The target was the Wadjet protein JetD C-terminal domain-containing protein from Clostridium perfringens.

Target sequence: MYLGDIDYEGIVIYESFYKYFSNKYNVKPFVNGYIKMIDKVEVLDFELPLTKDGQNRNIQDIFFANFNLAYKSRIHNILEDNLYIPQEILNIKDL

Starting nanobody, numbered sequentially along the chain: QVQLVESGGGLVQAGGSLRLSCAASGFTISDYIAHWYRQAPGKEREWVAAIGSGSGYTHYADSVKGRFTISRDNAKNTVYLQMNSLKPEDTAVYYCNVRRRGRYGRYEEYWGQGTQVTVSA

Modelled complex:
């Protein structure tokens, strides 16, 4: 399972990995980890950092197809605000 | 019409337990994170506990950690606060709040009207 930052480049990297390897391997994101990152940000009201410069923003629908409408919409809102969620927000106790 | 309604408050002896409920009508609570706040007379409102919308993530104020448990039942459109080992200093009006993040750091949120909890020595 794949887990990383919720930012444009992290999503593009996952989708490139999926496109290259999905014929041979079961490639999936760690959905429970991602939804916990999102919930934690909102519960603790973290101030999210700006999206880093120079990111590849060529997102397809491969990553987002793994989420329900509510979480999909929340991720889109964060990205469209030019913000991201660092994976470091999640620690082992949260899992 | 959109509404949050708290219930389950009352008078209880120290060491006792109460279970508060927060029922939503007119909207689906499952998309929202939920909070409990409390306000004692003459004091500022203080945050008590929070639960994420779908992950089960919970967070508690230090003063209630280990004694209170927040939970939700999305099928019943309801959030709960189980309060155990109650102390006189837990006496307050308890408020339910739900919110979800929109664009530009803005939250859509709703508040209940509160339910009184009184803990006698």
């Amino acid at each position: 399972m794949y887990l990383g930052d919720i930012d444009y480049e992290g999503i593009v990297i996952y989708e490139s990995f999926y496109k290259y390897f999905s014929n041979k391997y079961n490639v999936k994101p760690f959905v429970n980890g991602y939804i916990k990152m999102i919930d934690k940000v909102e519960v603790l009201d973290f101030e999210l950092p700006l999206t880093k410069d120079g990111q590849n923003r060529n997102i397809q629908d491969i990553f987002f197809a793994n989420f329900n409408l509510a979480y999909k919409s929340r991720i889109h809102n964060i990205l469209e605000d030019n913000l991201y969620i660092p994976q470091e927000i999640l620690n082992i106790k949260d899992l | 019409q959109v509404q949050l309604v708290e219930s389950g408050g009352g008078l209880v002896q120290a060491g006792g337990s109460l279970r508060l409920s927060c029922a939503a009508s007119g909207f689906t609570i499952s998309d929202y994170i939920a909070h409990w706040y409390r306000q004692a007379p003459g004091k500022e409102r203080e945050w008590v506990a929070a639960i994420g919308s779908g992950s089960g993530y919970t967070h508690y104020a230090d003063s209630v950690k280990g004694r209170f448990t927040i939970s939700r039942d999305n099928a019943k459109n309801t959030v709960y606060l189980q309060m155990n080992s109650l102390k006189p200093e837990d006496t307050a009006v308890y408020y339910c709040n739900v919110r979800r993040r929109g664009r530009y750091g803005r939250y859509e949120e709703y508040w209940g009207q509160g339910t009184q909890v009184t803990v006698s020595a």

All structures, and every verdict on how a mutation affected binding, were computed rather than measured.

The first mutant, T28S+S53A+G56T, was predicted to bind better than the starting design and became the baseline. In CDR2, S53 had hydrogen-bonded to target D39, Y71 and R74, whereas alanine only rested against Y71. G56 had scarcely reached the target, but threonine, with both a methyl and a hydroxyl, lay against target I35 and K36 and bonded to D39 through side chain and backbone, largely taking over from binder S55. Binder D31 gained a backbone hydrogen bond to target R74, and binder Y57 added contacts with target D39 and L44. Position 28 in CDR1 made no lasting contact. T56 seemed the likeliest contributor, although it was not tested alone.

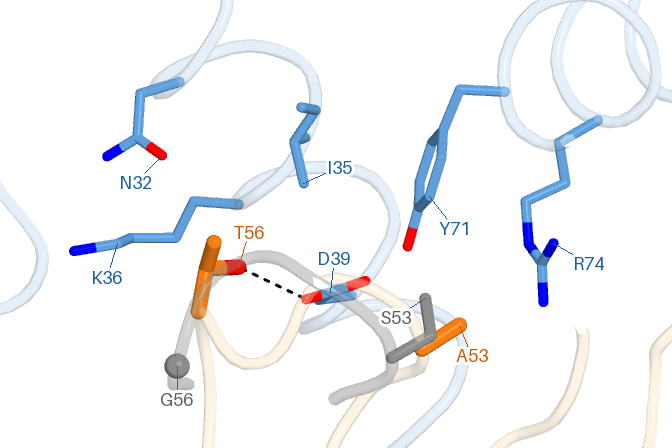
S53A and G56T near target I35, K36, D39, Y71 and R74, with old side chains in gray, new ones in orange and target residues in blue. Each close-up shows one of several predicted models, with close polar atoms joined by dashes; some don't hold up in repeat predictions, and the text doesn't count them.

Y57R+R101N+Y104Q was expected to be a far weaker binder than the baseline. Y57 in CDR2 had spread over target D39, K40, V43 and L44. In CDR3, Y104 had leaned on target D81 and made a backbone hydrogen bond to it, while R101 only grazed target L83. The mutant could not be placed reliably, so its contacts were unknown. Exchanging two aromatic rings for flexible polar chains plausibly removed useful packing.

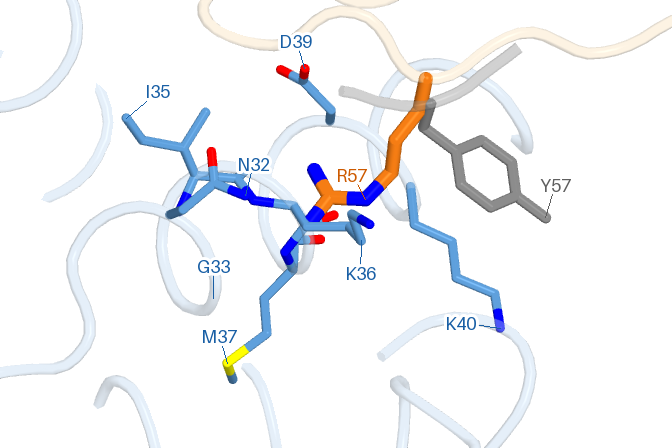
Y57R, overlaid on the baseline pose, near target K36, D39 and K40.

D31P+A53S was predicted to bind much more weakly. Proline in CDR1 kept the backbone hydrogen bond to target R74, the restored serine bonded to target Y71 and R74 where alanine had simply touched Y71, and binder T56 added a backbone bond to target K36. These contacts did not explain the result. Proline may have strained the loop, or the charge of D31 may have mattered near R74.

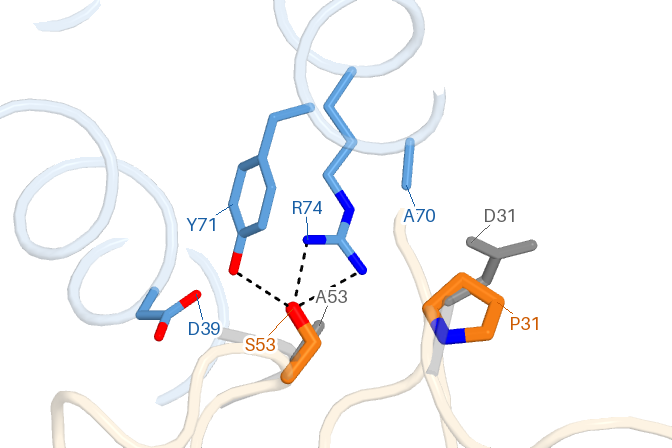
A53S and D31P beside target D39, A70, Y71 and R74.

With Y32Q+R99G, the nanobody was predicted to bind far worse, and no dependable pose emerged. Y32 in CDR1 had only brushed target R74, and R99 in CDR3 had no stable contact, so lost contacts offered little explanation. These residues may have supported the shape of their loops, which a glycine in particular could loosen.

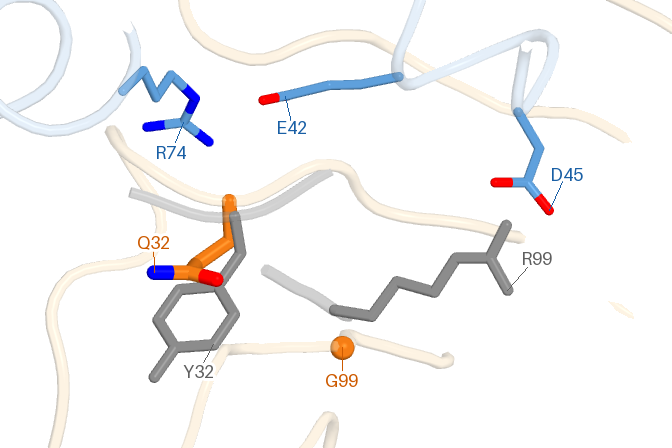
Y32Q and R99G, superimposed on the baseline pose, with target E42, D45 and R74.

I51Y+R99E was also expected to be a much weaker binder, and its position on the target was uncertain. I51 had been marginal to the interface, near target V43, and R99 had no regular partner. A bulky tyrosine might have disturbed the base of CDR2, or glutamate might have been repelled by the acidic target E42 and D45.

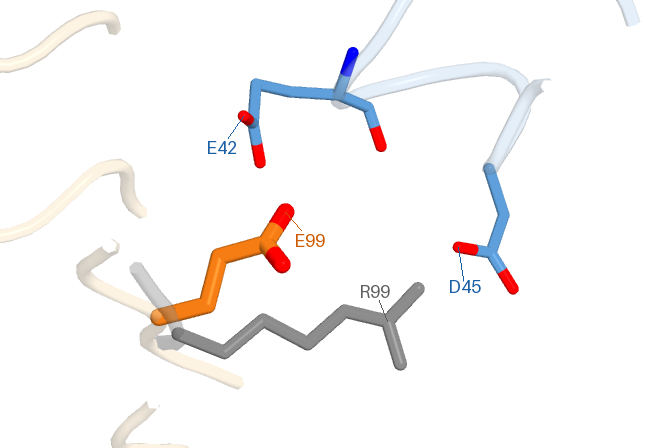
R99E shown with target E42 and D45.

I33V+G52A+T56G was predicted to bind more weakly. V33 in CDR1 kept the contact with target E42 and added V43, and A52 pressed on target D39, which glycine had hardly touched. Returning position 56 to glycine erased its packing on target I35 and K36 and its bonds to D39. Binder S55 recovered a side-chain bond to D39, but G54 lost its backbone bond there, and Y57 left target L44. The thinner network around D39 was a reasonable explanation.

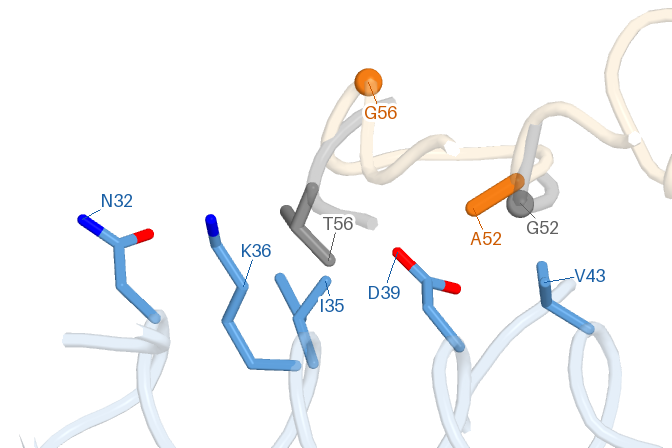
T56G and G52A near target I35, K36, D39 and V43.

I33S+A53L was predicted to bind worse, despite several added contacts. S33 still met target E42, while L53 kept target Y71, reached E42 and made a backbone bond to D39. Binder A50 settled against target V43. However, binder R100 now lay against target R74, bringing two positive charges together. That repulsion, or the loss of a branched hydrophobic side chain at position 33, could have outweighed the gains.

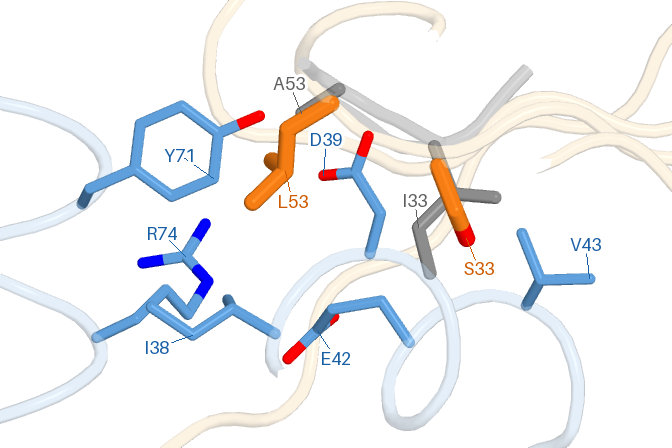
A53L and I33S among target D39, E42, V43, Y71 and R74.

The mutant T56R+R101L was expected to be a far weaker binder. It yielded no trustworthy pose, leaving only the old contacts to reason from. R101 had been peripheral, whereas T56 had fitted against target I35 and K36 while bonding to D39. A long, positive arginine probably could not reproduce that compact fit beside a lysine, though a cost from the leucine could not be excluded.

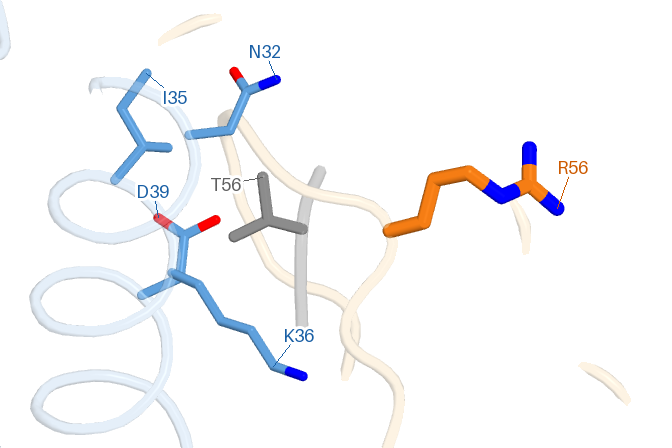
T56R beside target N32, I35, K36 and D39.

R101F+E109D was predicted to bind more tightly, and both CDR3 mutations entered the baseline. Where arginine had only skimmed target L83, phenylalanine packed against target E42, a reminder that a glutamate offers a ring some aliphatic surface. Position 109 had no persistent contact before or after, and binder Y107 lost its hydrogen bond to target D45. The new packing may have more than repaid that loss, but the two mutations were not separated.

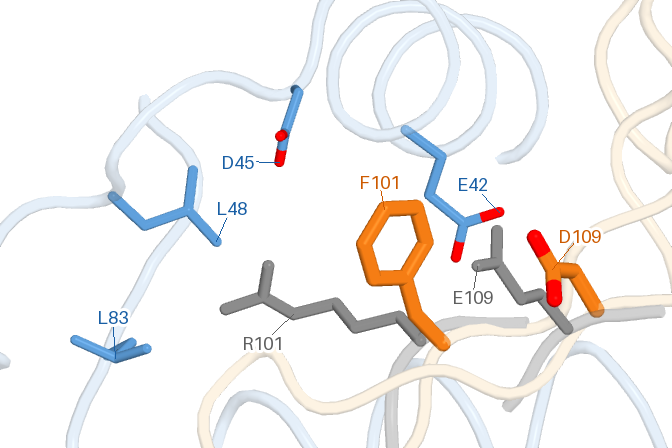
R101F and E109D with target E42, D45, L48 and L83.

Y57S+R103T was predicted to bind much worse than this new baseline and could not be positioned with confidence. Serine was too small to cover target D39, K40, V43 and L44 as Y57 had. R103 in CDR3 had lain along target N77, E80 and D81, forming salt bridges to both acids and a hydrogen bond to the E80 backbone. Threonine had neither that reach nor that charge, so two separate anchors were probably lost together.

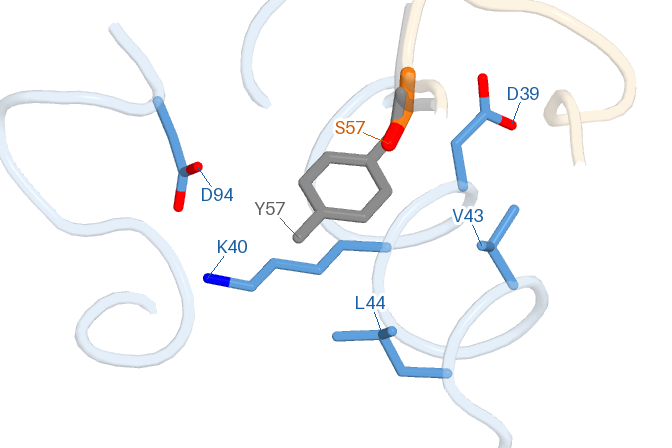
Y57S, placed on the baseline pose, near target D39, K40, V43 and L44.

I29L+I33V was expected to be a stronger binder and was carried forward. Position 29 in CDR1 had no steady contact with either side chain. V33 touched both target E42 and V43, where isoleucine had touched only E42. A better fit of the shorter side chain, or an adjustment of the loop by L29, could account for the gain. The result also suggested that G52A or T56G, rather than the valine, had hurt the earlier mutant containing I33V.

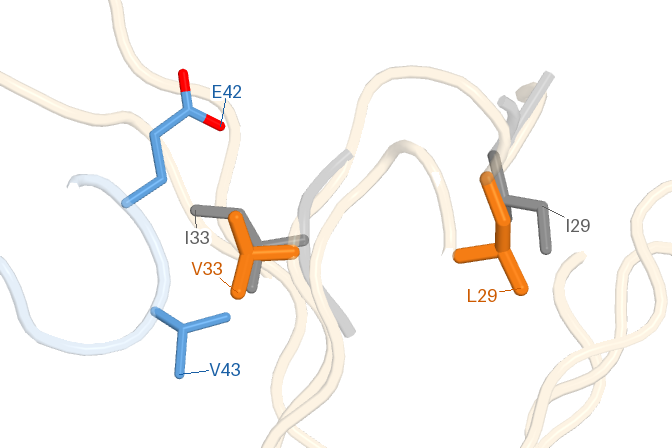
I33V and I29L shown with target E42 and V43.

With A53H+G54V, the design was predicted to bind far more weakly. A53 had sat loosely near target D39, Y71 and R74, and G54 had made backbone hydrogen bonds to D39 and Y71. Histidine found a hydrogen bond to target E42, but valine kept neither backbone bond, and the pose shifted. Binder D31 lost its backbone bond and the salt bridge it had by then formed with target R74, and V33 came away from target E42. This turn apparently lacked room for two larger side chains.

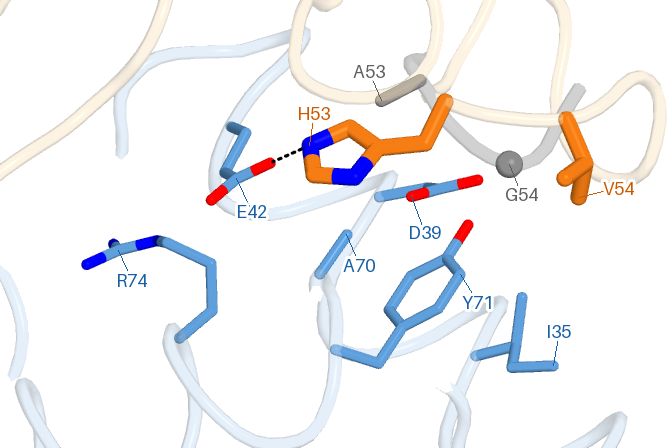
A53H and G54V among target I35, D39, E42, Y71 and R74.

Y57F+H59R was predicted to bind worse. Phenylalanine covered the same target residues as tyrosine, D39, K40, V43 and L44, and arginine met L44 as histidine had. Only the contact between binder A50 and target V43 disappeared, so the contacts explained little. The tyrosine hydroxyl may have been useful, or a long charged chain at position 59 in CDR2 may have suited this hydrophobic patch poorly.

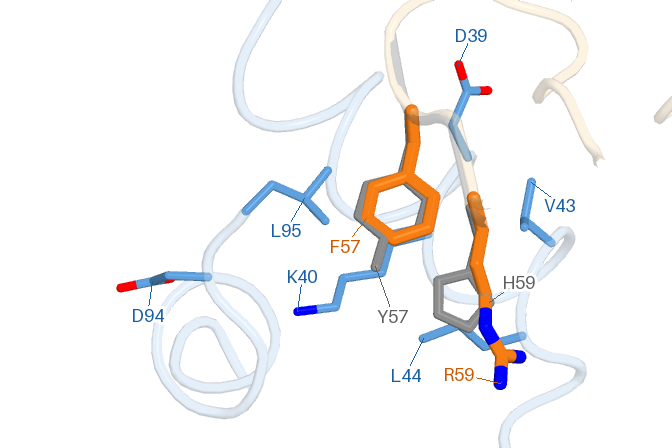
Y57F and H59R near target K40, V43, L44 and D94.

D31G+S55G was expected to be a weaker binder. G31 gave up both the salt bridge and the backbone bond to target R74, retaining only a glancing contact with target A70. G55 preserved the backbone bond to target D39. Binder A53 gained a backbone bond to D39 and F101 reached target R74, evidently without compensating. The lost charge pair was the most visible cost, and two extra glycines may also have made the loops too flexible.

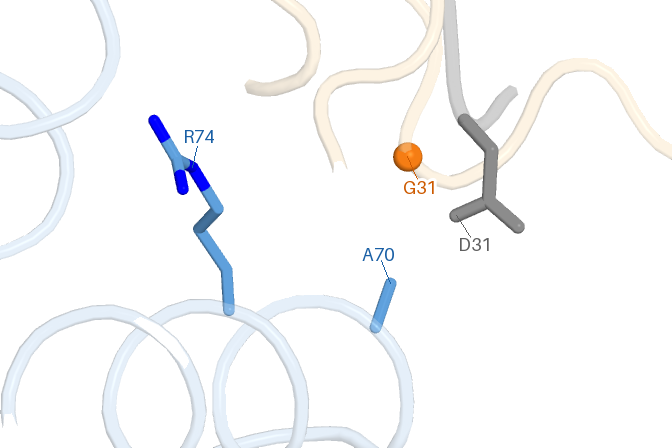
D31G beside target A70 and R74.

G52A+F101Y+G102L was predicted to bind much more weakly. Y101 kept the packing that F101 now had on target E42 and D45 and added a hydrogen bond to D45. L102 found no stable partner where glycine had grazed target N77. In CDR2, A52 again pressed on target D39, while binder G54 and S55 lost their backbone bonds to it and A50 left target V43. Both mutants containing G52A thus lost the G54 bond to D39, suggesting that even a methyl crowded this spot, although neither isolated it.

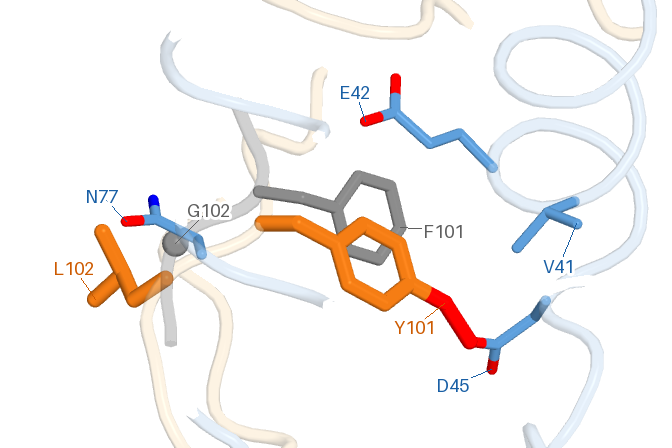
F101Y and G102L with target V41, E42, D45 and N77.

A50E+G52R was predicted to bind far worse, with no credible placement on the target. A50 had rested on target V43, and G52 had lain just within reach of D39 and V43. Long charged side chains at these close-set CDR2 positions would probably clash or bury charge against the valine.

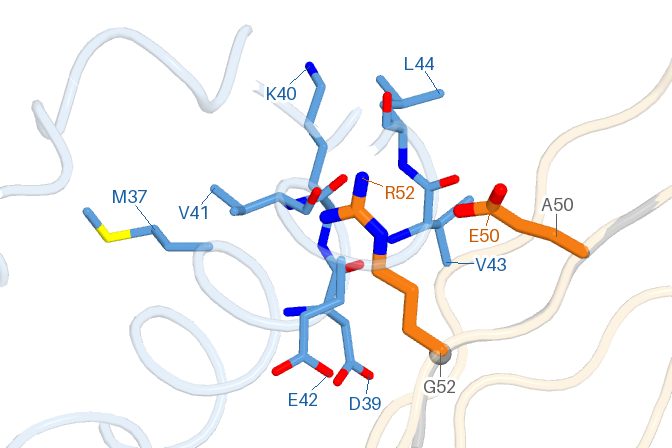
G52R and A50E, overlaid on the baseline pose, near target D39, E42, V43 and L44.

D31N+Y57K was expected to be a much weaker binder, and its pose was likewise unresolved. Neutral asparagine could not keep the salt bridge from D31 to target R74. Lysine lacked the flat ring that had covered target D39, K40, V43 and L44, and would bring a like charge near K40. Every mutant that removed this ring had fared very poorly, though always in company with other mutations.

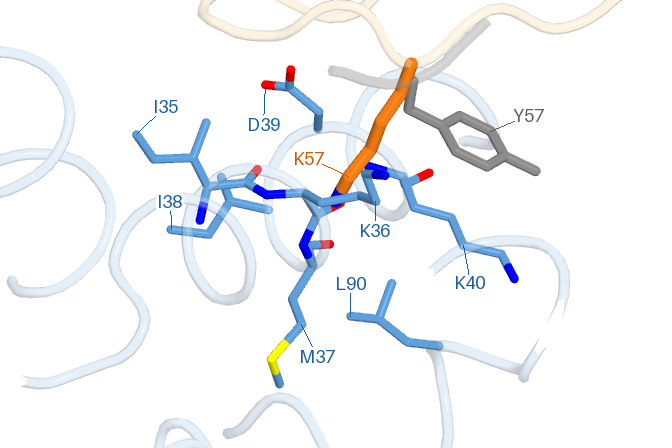
Y57K, superimposed on the baseline pose, near target K36, D39 and K40.

The best design overall was the baseline reached with I29L+I33V. It carried T28S+I29L+I33V+S53A+G56T+R101F+E109D and was predicted to bind far more tightly than the starting nanobody, with a confidently modelled interface.

Final sequence: QVQLVESGGGLVQAGGSLRLSCAASGFSLSDYVAHWYRQAPGKEREWVAAIGAGSTYTHYADSVKGRFTISRDNAKNTVYLQMNSLKPEDTAVYYCNVRRFGRYGRYEDYWGQGTQVTVSA

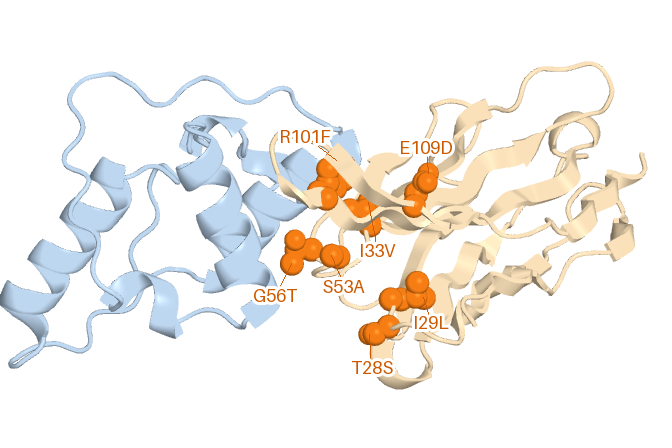
The whole final complex, with the target in pale blue, the binder in pale orange and side chains that differ from the start as orange spheres.

The predictions favored a compact CDR2 wrapped around target D39, with backbone hydrogen bonds from binder G54, S55 and T56. They preferred glycine at 52 and 54, alanine at 53, and threonine at 56, which also covered target I35 and K36. The hydrophobic patch at target V43 and L44 was best served by tyrosine at binder position 57, small nonpolar side chains at 33 and 50, and histidine at 59. Phenylalanine at 101 suited target E42 and D45. Complementary charges completed the interface: binder D31 paired with target R74, and binder R103 with target E80 and D81, supported by binder Y104 against D81.

The predictions disfavored added bulk at binder positions 50 to 54, replacing T56, losing the ring at 57, removing the charges at 31 or 103, and replacing R99 despite its lack of direct contact. Because mutations always came in groups, each preference remained an inference. Extra hydrogen bonds were a poor guide on their own, and the favored designs added modest packing while keeping the backbone grip on target D39 and the salt bridges.